The target is a DNA repair protein from Pseudomonadota, annotated as MmcB-related, and this sequence may be one domain of it: MTDDPSSVTNPYAAAGPAEKTRDYERARAILRGTQRLLRSLDFESVSEVSLANGRRADVLSIRRDGQIWIVEIKSSIADFRADQKWPEYRDYCDALLFAVAPDFPTEILPVDTGLILADAYAGEMVRTPPHHPLTTVRRKAVTLALARTASMRLHAELDPGFGTE

The starting design is an 88-residue minibinder: SAFEALQRKLDEAERVLREVVENLDRYTAEELEAEKDRLMHKFSQAYLKAVRKPGALTPEEIEELEKRRERLDRWAEAIIREIRRRRR

This is the structural model for those sequences.
């Protein structure tokens, strides 16, 4: 009659290191194909950009005319269901999209967002996003956040020892 | 069918990638990257276009194509490793 909690599988336990590694690699693949698709649509993009509301956009992109799209990458159903705050990104972009792998069950995703299917080599637009224009003030702020993040990362890539904090 | 056409594309991509991996000495790092990217991109475009069309592929067919893609990815990874080795 051994009642050792450490020997019982907990179905609610956080994902283990191998599962997190696979999720990370899957997200990296979706990112690569997503950014390729965005370039074909005249957008340039940066991953993991901090916004004024304290959130970090998975992909923040800008077109030549200043239009801003945010793409949120979901690597699994659990990833999507755990994110209850994704609607907050609407206030920081002209359009919001999800990007997922080809085997993702897309019917669970909100129909009032854009949808991209992607793997490491390509992306395909499945659903064009609704347009919700930024205010002039917020467009300036988001554009600056993108520019500063991109500039900081380029500098760190070229001079990794300087100014580390 | 779309499924059969994609399986033929996977067969061809795998055949060509295997040949490249077996003949690495004949290629520059730039040629290896370009050929790997060309073949993988071509398959991915066709595959994603098919997946987006409702009814073009069953869930079971998608699962099978994903398993086949995983094998193709291992060939592509061998090329990536060789490029990295040359650039060390």

The target's site comprises helical Arg32 and Arg36, loop residues Pro102, Asp103 and Tyr121, and strand residues from Leu117 to Val126. The binder meets it with helix 2 (including positions 36 to 52) and helix 3 (including 66 to 81). All structures and binding effects here are inferred by computation, not observed. Changes are always in the binder, and their contact partners belong to the target. Each variant is compared with its parent, the best design so far.

Q: The binder's His41 hydrogen-bonds to the target's Tyr121 backbone, while Ser44 bonds to Asp119 and touches Tyr121. What does asparagine in place of each do?

A: It is predicted to diminish binding. Asn41 has no stable partner, Asn44 rests on Ala122, and the binder shifts, losing Asp37's salt bridges to Arg32 and Arg36. New contacts elsewhere apparently cannot replace these polar anchors.

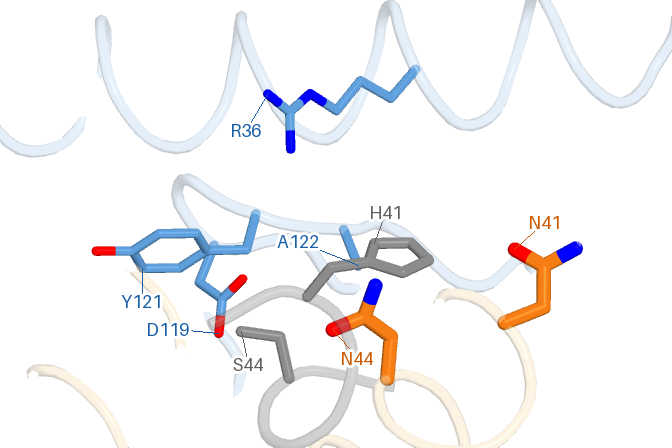
Asparagine at 41 and 44 near Arg36, Asp119, Tyr121 and Ala122, with old side chains gray, new ones orange and target residues blue. These views use one predicted model apiece and draw its polar contacts as dashes; the discussion ignores those that don't recur across predictions.

Q: Glu66 lies near the like-charged Asp103, and Arg69 forms a salt bridge with Asp119. How about phenylalanine in place of Glu66 and lysine in place of Arg69?

A: The pair is predicted to boost binding and becomes the parent. Phe66 lies against Pro102 and Asp103, and Lys69 keeps the bridge. Trading repulsion for ring packing is a plausible reason, though neither change is tested alone.

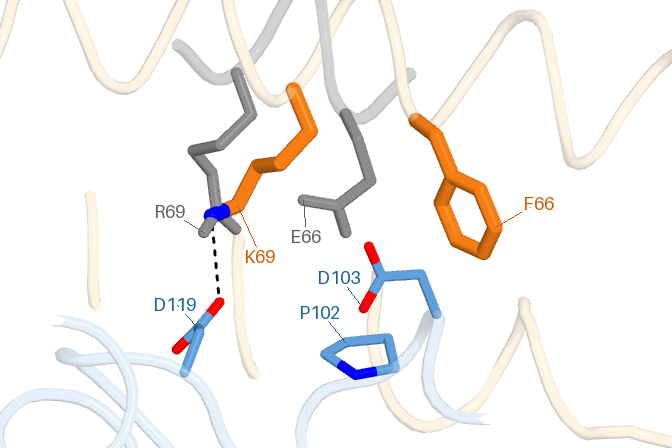
Phe66 and Lys69 with Pro102, Asp103 and Asp119.

Q: Asp37 pairs with Arg32 and Arg36, and Leu48 nestles among Pro102, Leu117, Ala118, Ala122 and Gly123. What follows from tyrosine in place of Asp37 and lysine in place of Leu48?

A: Predicted binding is greatly diminished, and no reliable complex emerges. Removing the arginines' counter-charge could hurt, as could putting a charge on a nonpolar patch.

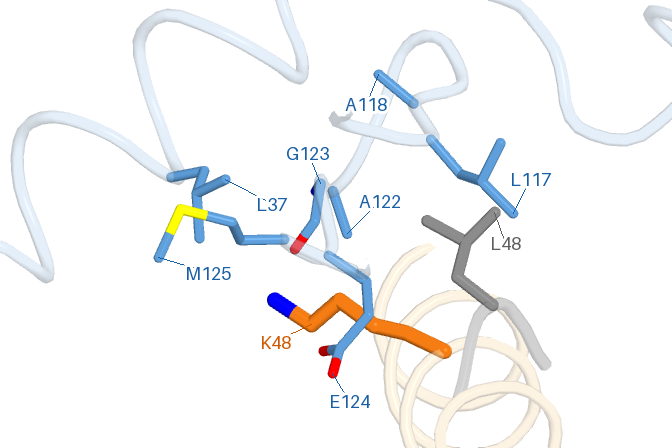
Lys48, overlaid on the parent's pose, near the target's Leu37, Leu117 and Ala122.

Q: Ser44 bonds to Asp119, and Leu48 covers the nonpolar patch. What about alanine in place of Ser44 and valine in place of Leu48?

A: This is predicted to diminish binding sharply, leaving the binder's placement uncertain. Alanine lacks the hydroxyl, and valine may be too short for the patch.

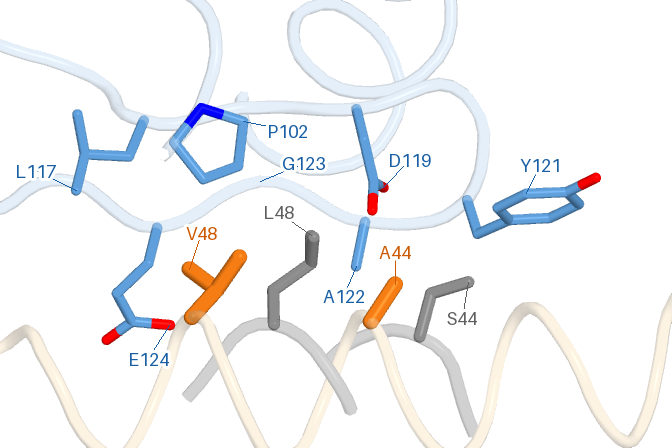
Ala44 and Val48 near Pro102, Leu117, Asp119 and Tyr121.

Q: Beside Leu48 on its patch, Lys49 touches Glu124 and forms a salt bridge with it. How do tryptophan in place of Leu48 and histidine in place of Lys49 fare?

A: They are predicted to diminish binding severely, with no dependable binding geometry. Tryptophan may be too bulky, and mostly neutral histidine is a poor partner for glutamate.

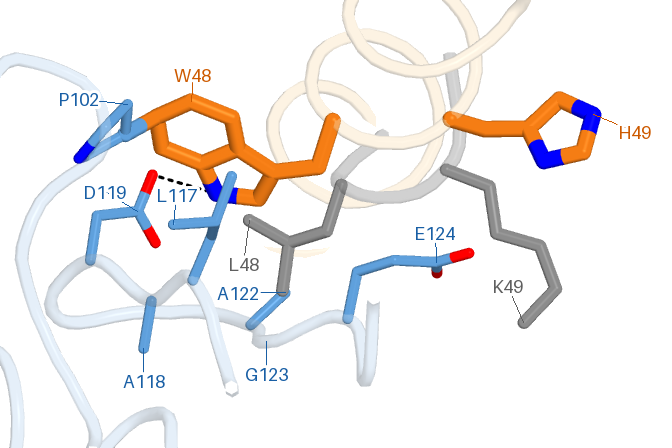
Trp48 and His49 near Pro102, Leu117 and Glu124.

Q: Lys36 touches Tyr121 and sits near the like-charged Arg32, while Phe66 contacts Pro102 and Asp103. What of methionine in place of Lys36 and leucine in place of Phe66?

A: Diminished binding is predicted. Neither new residue holds a contact, the binder moves, and Lys69 loses Asp119. The lost packing may outweigh any relief from repulsion.

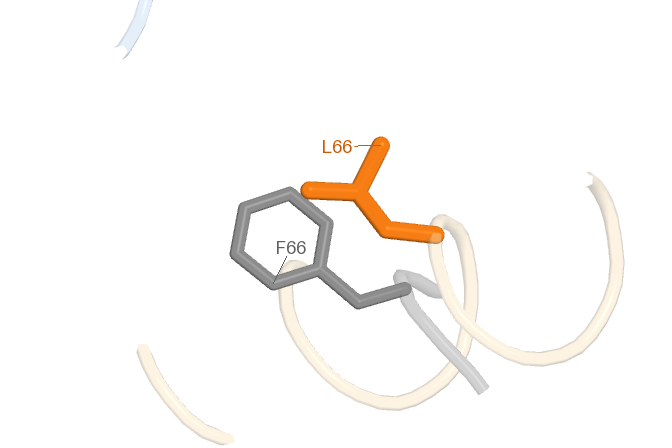
Leu66, with the parent overlaid on the new pose and no target residue near enough to draw.

Q: Lys49 pairs with Glu124, and Ile80 grazes Tyr121. What happens with glutamate in place of Lys49 and leucine in place of Ile80?

A: The variant is predicted to diminish binding greatly. The binder shifts, Glu49 hardly reaches Glu124, and Leu80 has no lasting contact. Turning attraction into repulsion is the likelier cause.

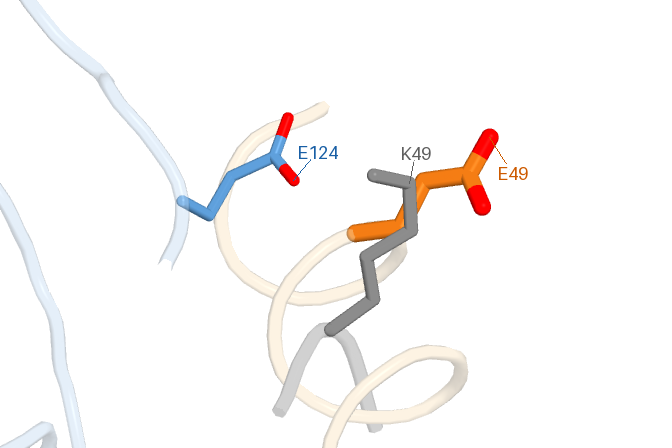
Glu49 and the target's Glu124.

Q: Asp37 bridges Arg32 and Arg36, and Ala76 brushes Tyr121. What comes of glutamine in place of Asp37 and isoleucine in place of Ala76?

A: They are predicted to diminish binding steeply. Gln37 hydrogen-bonds to both arginines and touches Tyr121, but Ile76 finds no partner, and the repositioned binder loses Lys69's bridge. Neutral hydrogen bonds may be a weak substitute for charge pairing.

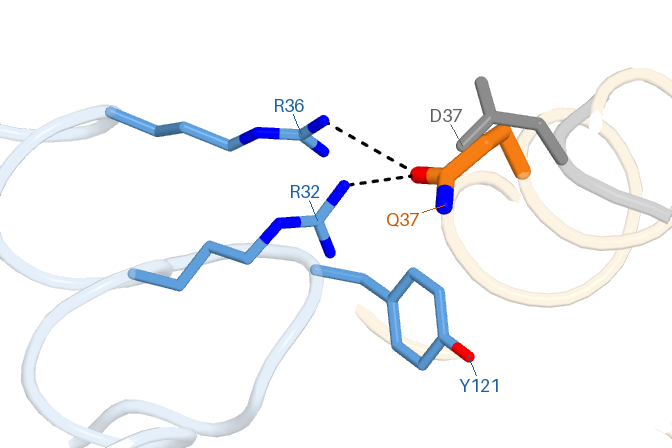
Gln37 with Arg32, Arg36 and Tyr121, the parent overlaid on the new pose.

Q: Lys36 touches Tyr121 near Arg32, and His41 bonds to Tyr121's backbone. What about glutamate in place of Lys36 and leucine in place of His41?

A: A boost in binding is predicted, making this the new parent. Glu36 lies against Tyr121 and hydrogen-bonds to it, while Leu41 only skims Arg36, Tyr121 and Ala122. Removing repulsion while adding a bond may explain the gain, and His41's bond appears dispensable here.

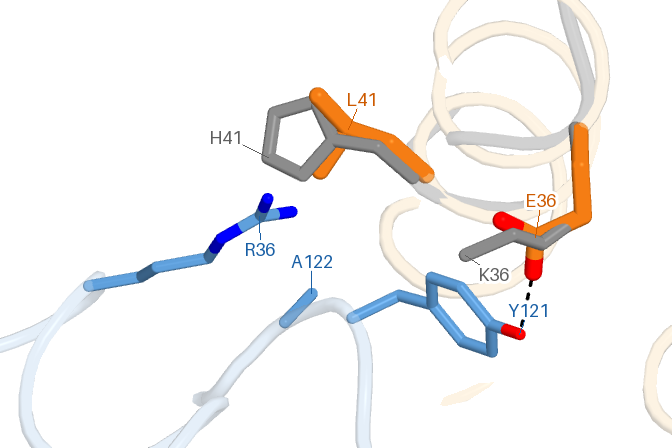
Glu36 and Leu41 with Arg36, Tyr121 and Ala122, the parent overlaid on the new pose.

Q: Ala76 brushes Tyr121, and Arg81 forms a salt bridge with Asp3. How do proline in place of Ala76 and serine in place of Arg81 fare?

A: They are predicted to diminish binding. Neither keeps a contact, and as the binder shifts, Arg52 gains a bridge to Glu124 while Lys69 loses Asp119. Proline may distort helix 3, and losing the Asp3 bridge may also matter.

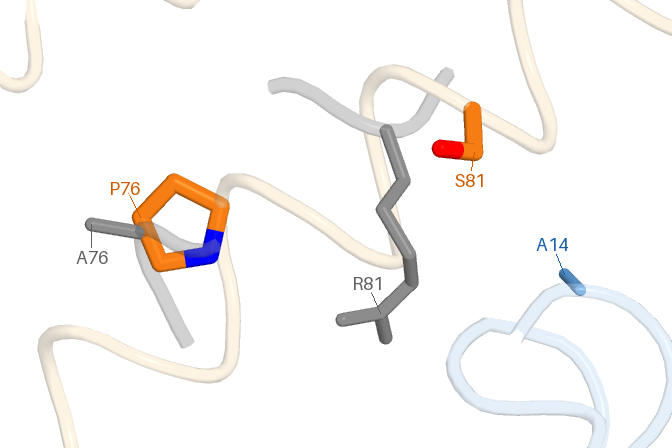
Pro76 and Ser81 with the target's Ala14, the parent overlaid on the new pose.

Q: Asp37 holds the arginines, and Met40 rests on Tyr121. What follows from methionine in place of Asp37 and alanine in place of Met40?

A: Binding is predicted to diminish greatly. Both new residues touch Tyr121, but Asp37's bridges are gone and Glu36 loses its packing as the binder moves. The missing charge and smaller side chain at 40 could both contribute.

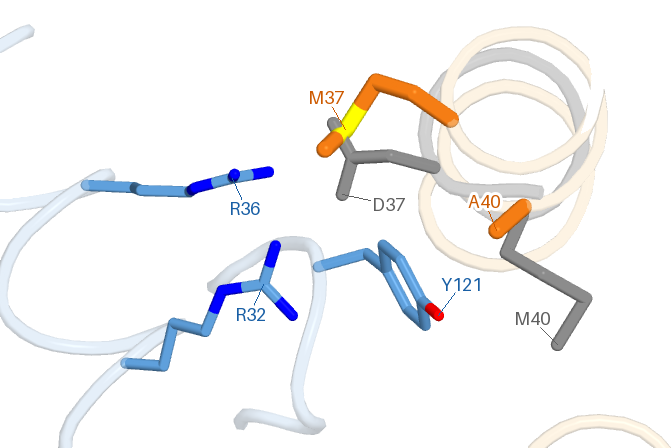
Met37 and Ala40 with Arg32, Arg36 and Tyr121.

Q: Val51 now only grazes Pro102, and Arg52 leans on Leu117. What about leucine in place of Val51 and valine in place of Arg52?

A: Together they are predicted to boost binding, and they carry forward. Leu51 reaches Pro102, and Val52 contacts Leu117, Glu124 and Val126. The binder resettles, with Tyr47 leaving Pro102 and Leu48 leaving Leu117. Better nonpolar coverage at this end probably compensates.

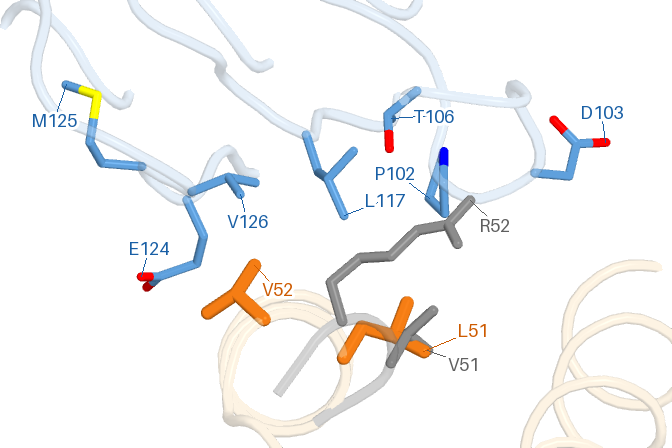
Leu51 and Val52 near Pro102, Leu117, Glu124 and Val126.

Q: Asp37 still bridges the arginines, and Leu48 now sits over Ala122 and Gly123. What do leucine in place of Asp37 and lysine in place of Leu48 do?

A: They are predicted to diminish binding drastically, and no trustworthy complex forms. Both probably mismatch their surroundings, with a hydrocarbon facing charges and a charge facing nonpolar surface.

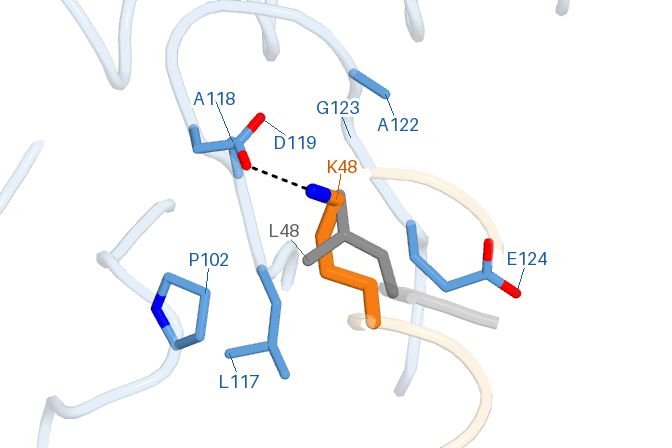
Lys48 near Pro102, Leu117, Ala122 and Gly123.

Q: Met40 touches Tyr121, and Leu48 touches Ala122 and Gly123. What of valine in place of Met40 and histidine in place of Leu48?

A: Greatly diminished binding is predicted. Val40 keeps Tyr121, and His48 spreads across Pro102, Leu117, Ala118, Asp119 and Gly123, but Val52 loses Leu117 and Phe66 loses Pro102. The polar ring may fit poorly despite its reach, or valine may cover Tyr121 less well.

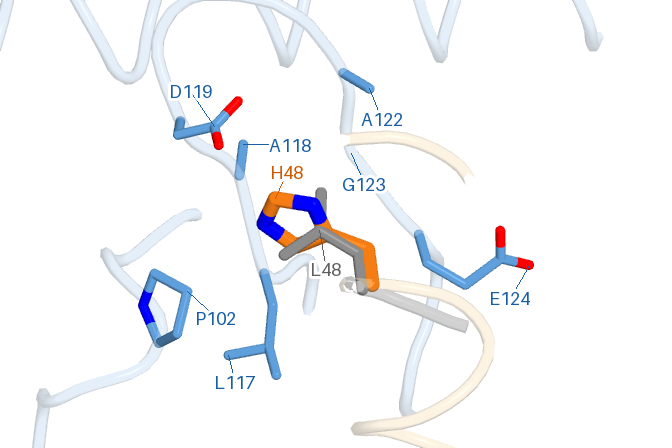
His48 near Pro102, Leu117, Ala118, Asp119 and Gly123.

Q: Met40 rests on Tyr121, and Leu41 skims Arg36, Tyr121 and Ala122. How about alanine in place of Met40 and isoleucine in place of Leu41?

A: This is predicted to diminish binding sharply. Ala40 still touches Tyr121, and Ile41 brushes Arg36 and Tyr121, so the contacts explain little. Methionine's greater surface may matter.

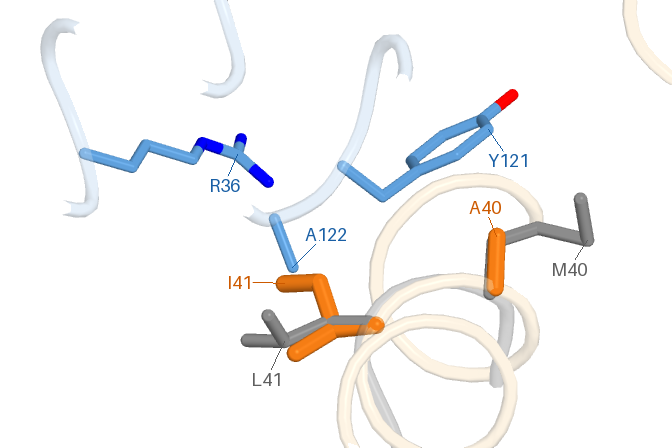
Ala40 and Ile41 with Arg36, Tyr121 and Ala122.

Q: Ser44 bonds to Asp119, and Gln45 grazes Ala122. What happens with leucine in place of Ser44 and valine in place of Gln45?

A: The pair is predicted to diminish binding severely, with no credible placement of the binder. Leucine cannot donate serine's hydrogen bond and may crowd the site.

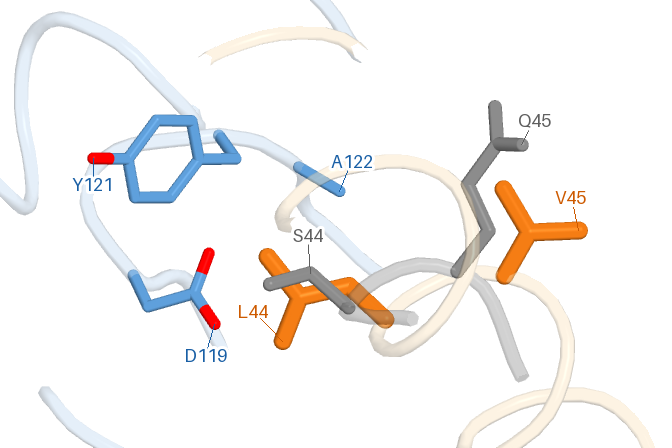
Leu44 and Val45, overlaid on the parent's pose, with Asp119, Tyr121 and Ala122.

The best design carries Glu36, Leu41, Leu51, Val52, Phe66 and Lys69. It has a confidently modelled interface and is predicted to bind far better than the start: SAFEALQRKLDEAERVLREVVENLDRYTAEELEAEEDRLMLKFSQAYLKALVKPGALTPEEIEELFKRKERLDRWAEAIIREIRRRRR

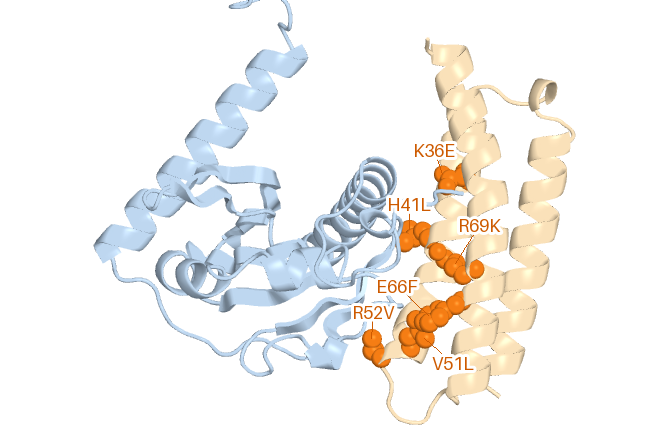
The final complex, target pale blue and binder pale orange, with side chains that differ from the start as orange spheres.

Because every change came paired, preferences at single positions are inferences. The predictions favor complementary charges on the binder: Asp37 for the target's Arg32 and Arg36, Lys49 for Glu124, and a positive residue at 69 for Asp119, which also accepts a hydrogen bond from small Ser44. The target's Tyr121 suits a hydrogen-bonding glutamate at 36 and a long methionine at 40. Nonpolar side chains complete the interface, with Leu48 over Ala122 and Gly123, Leu51 and aromatic Phe66 on Pro102, and Val52 against Leu117 and Val126.

The predictions disfavor neutralizing Asp37, shortening Met40, removing Ser44's hydroxyl, giving up Lys49's positive charge, putting proline at 76, or making position 48 smaller, bulkier or more polar than leucine.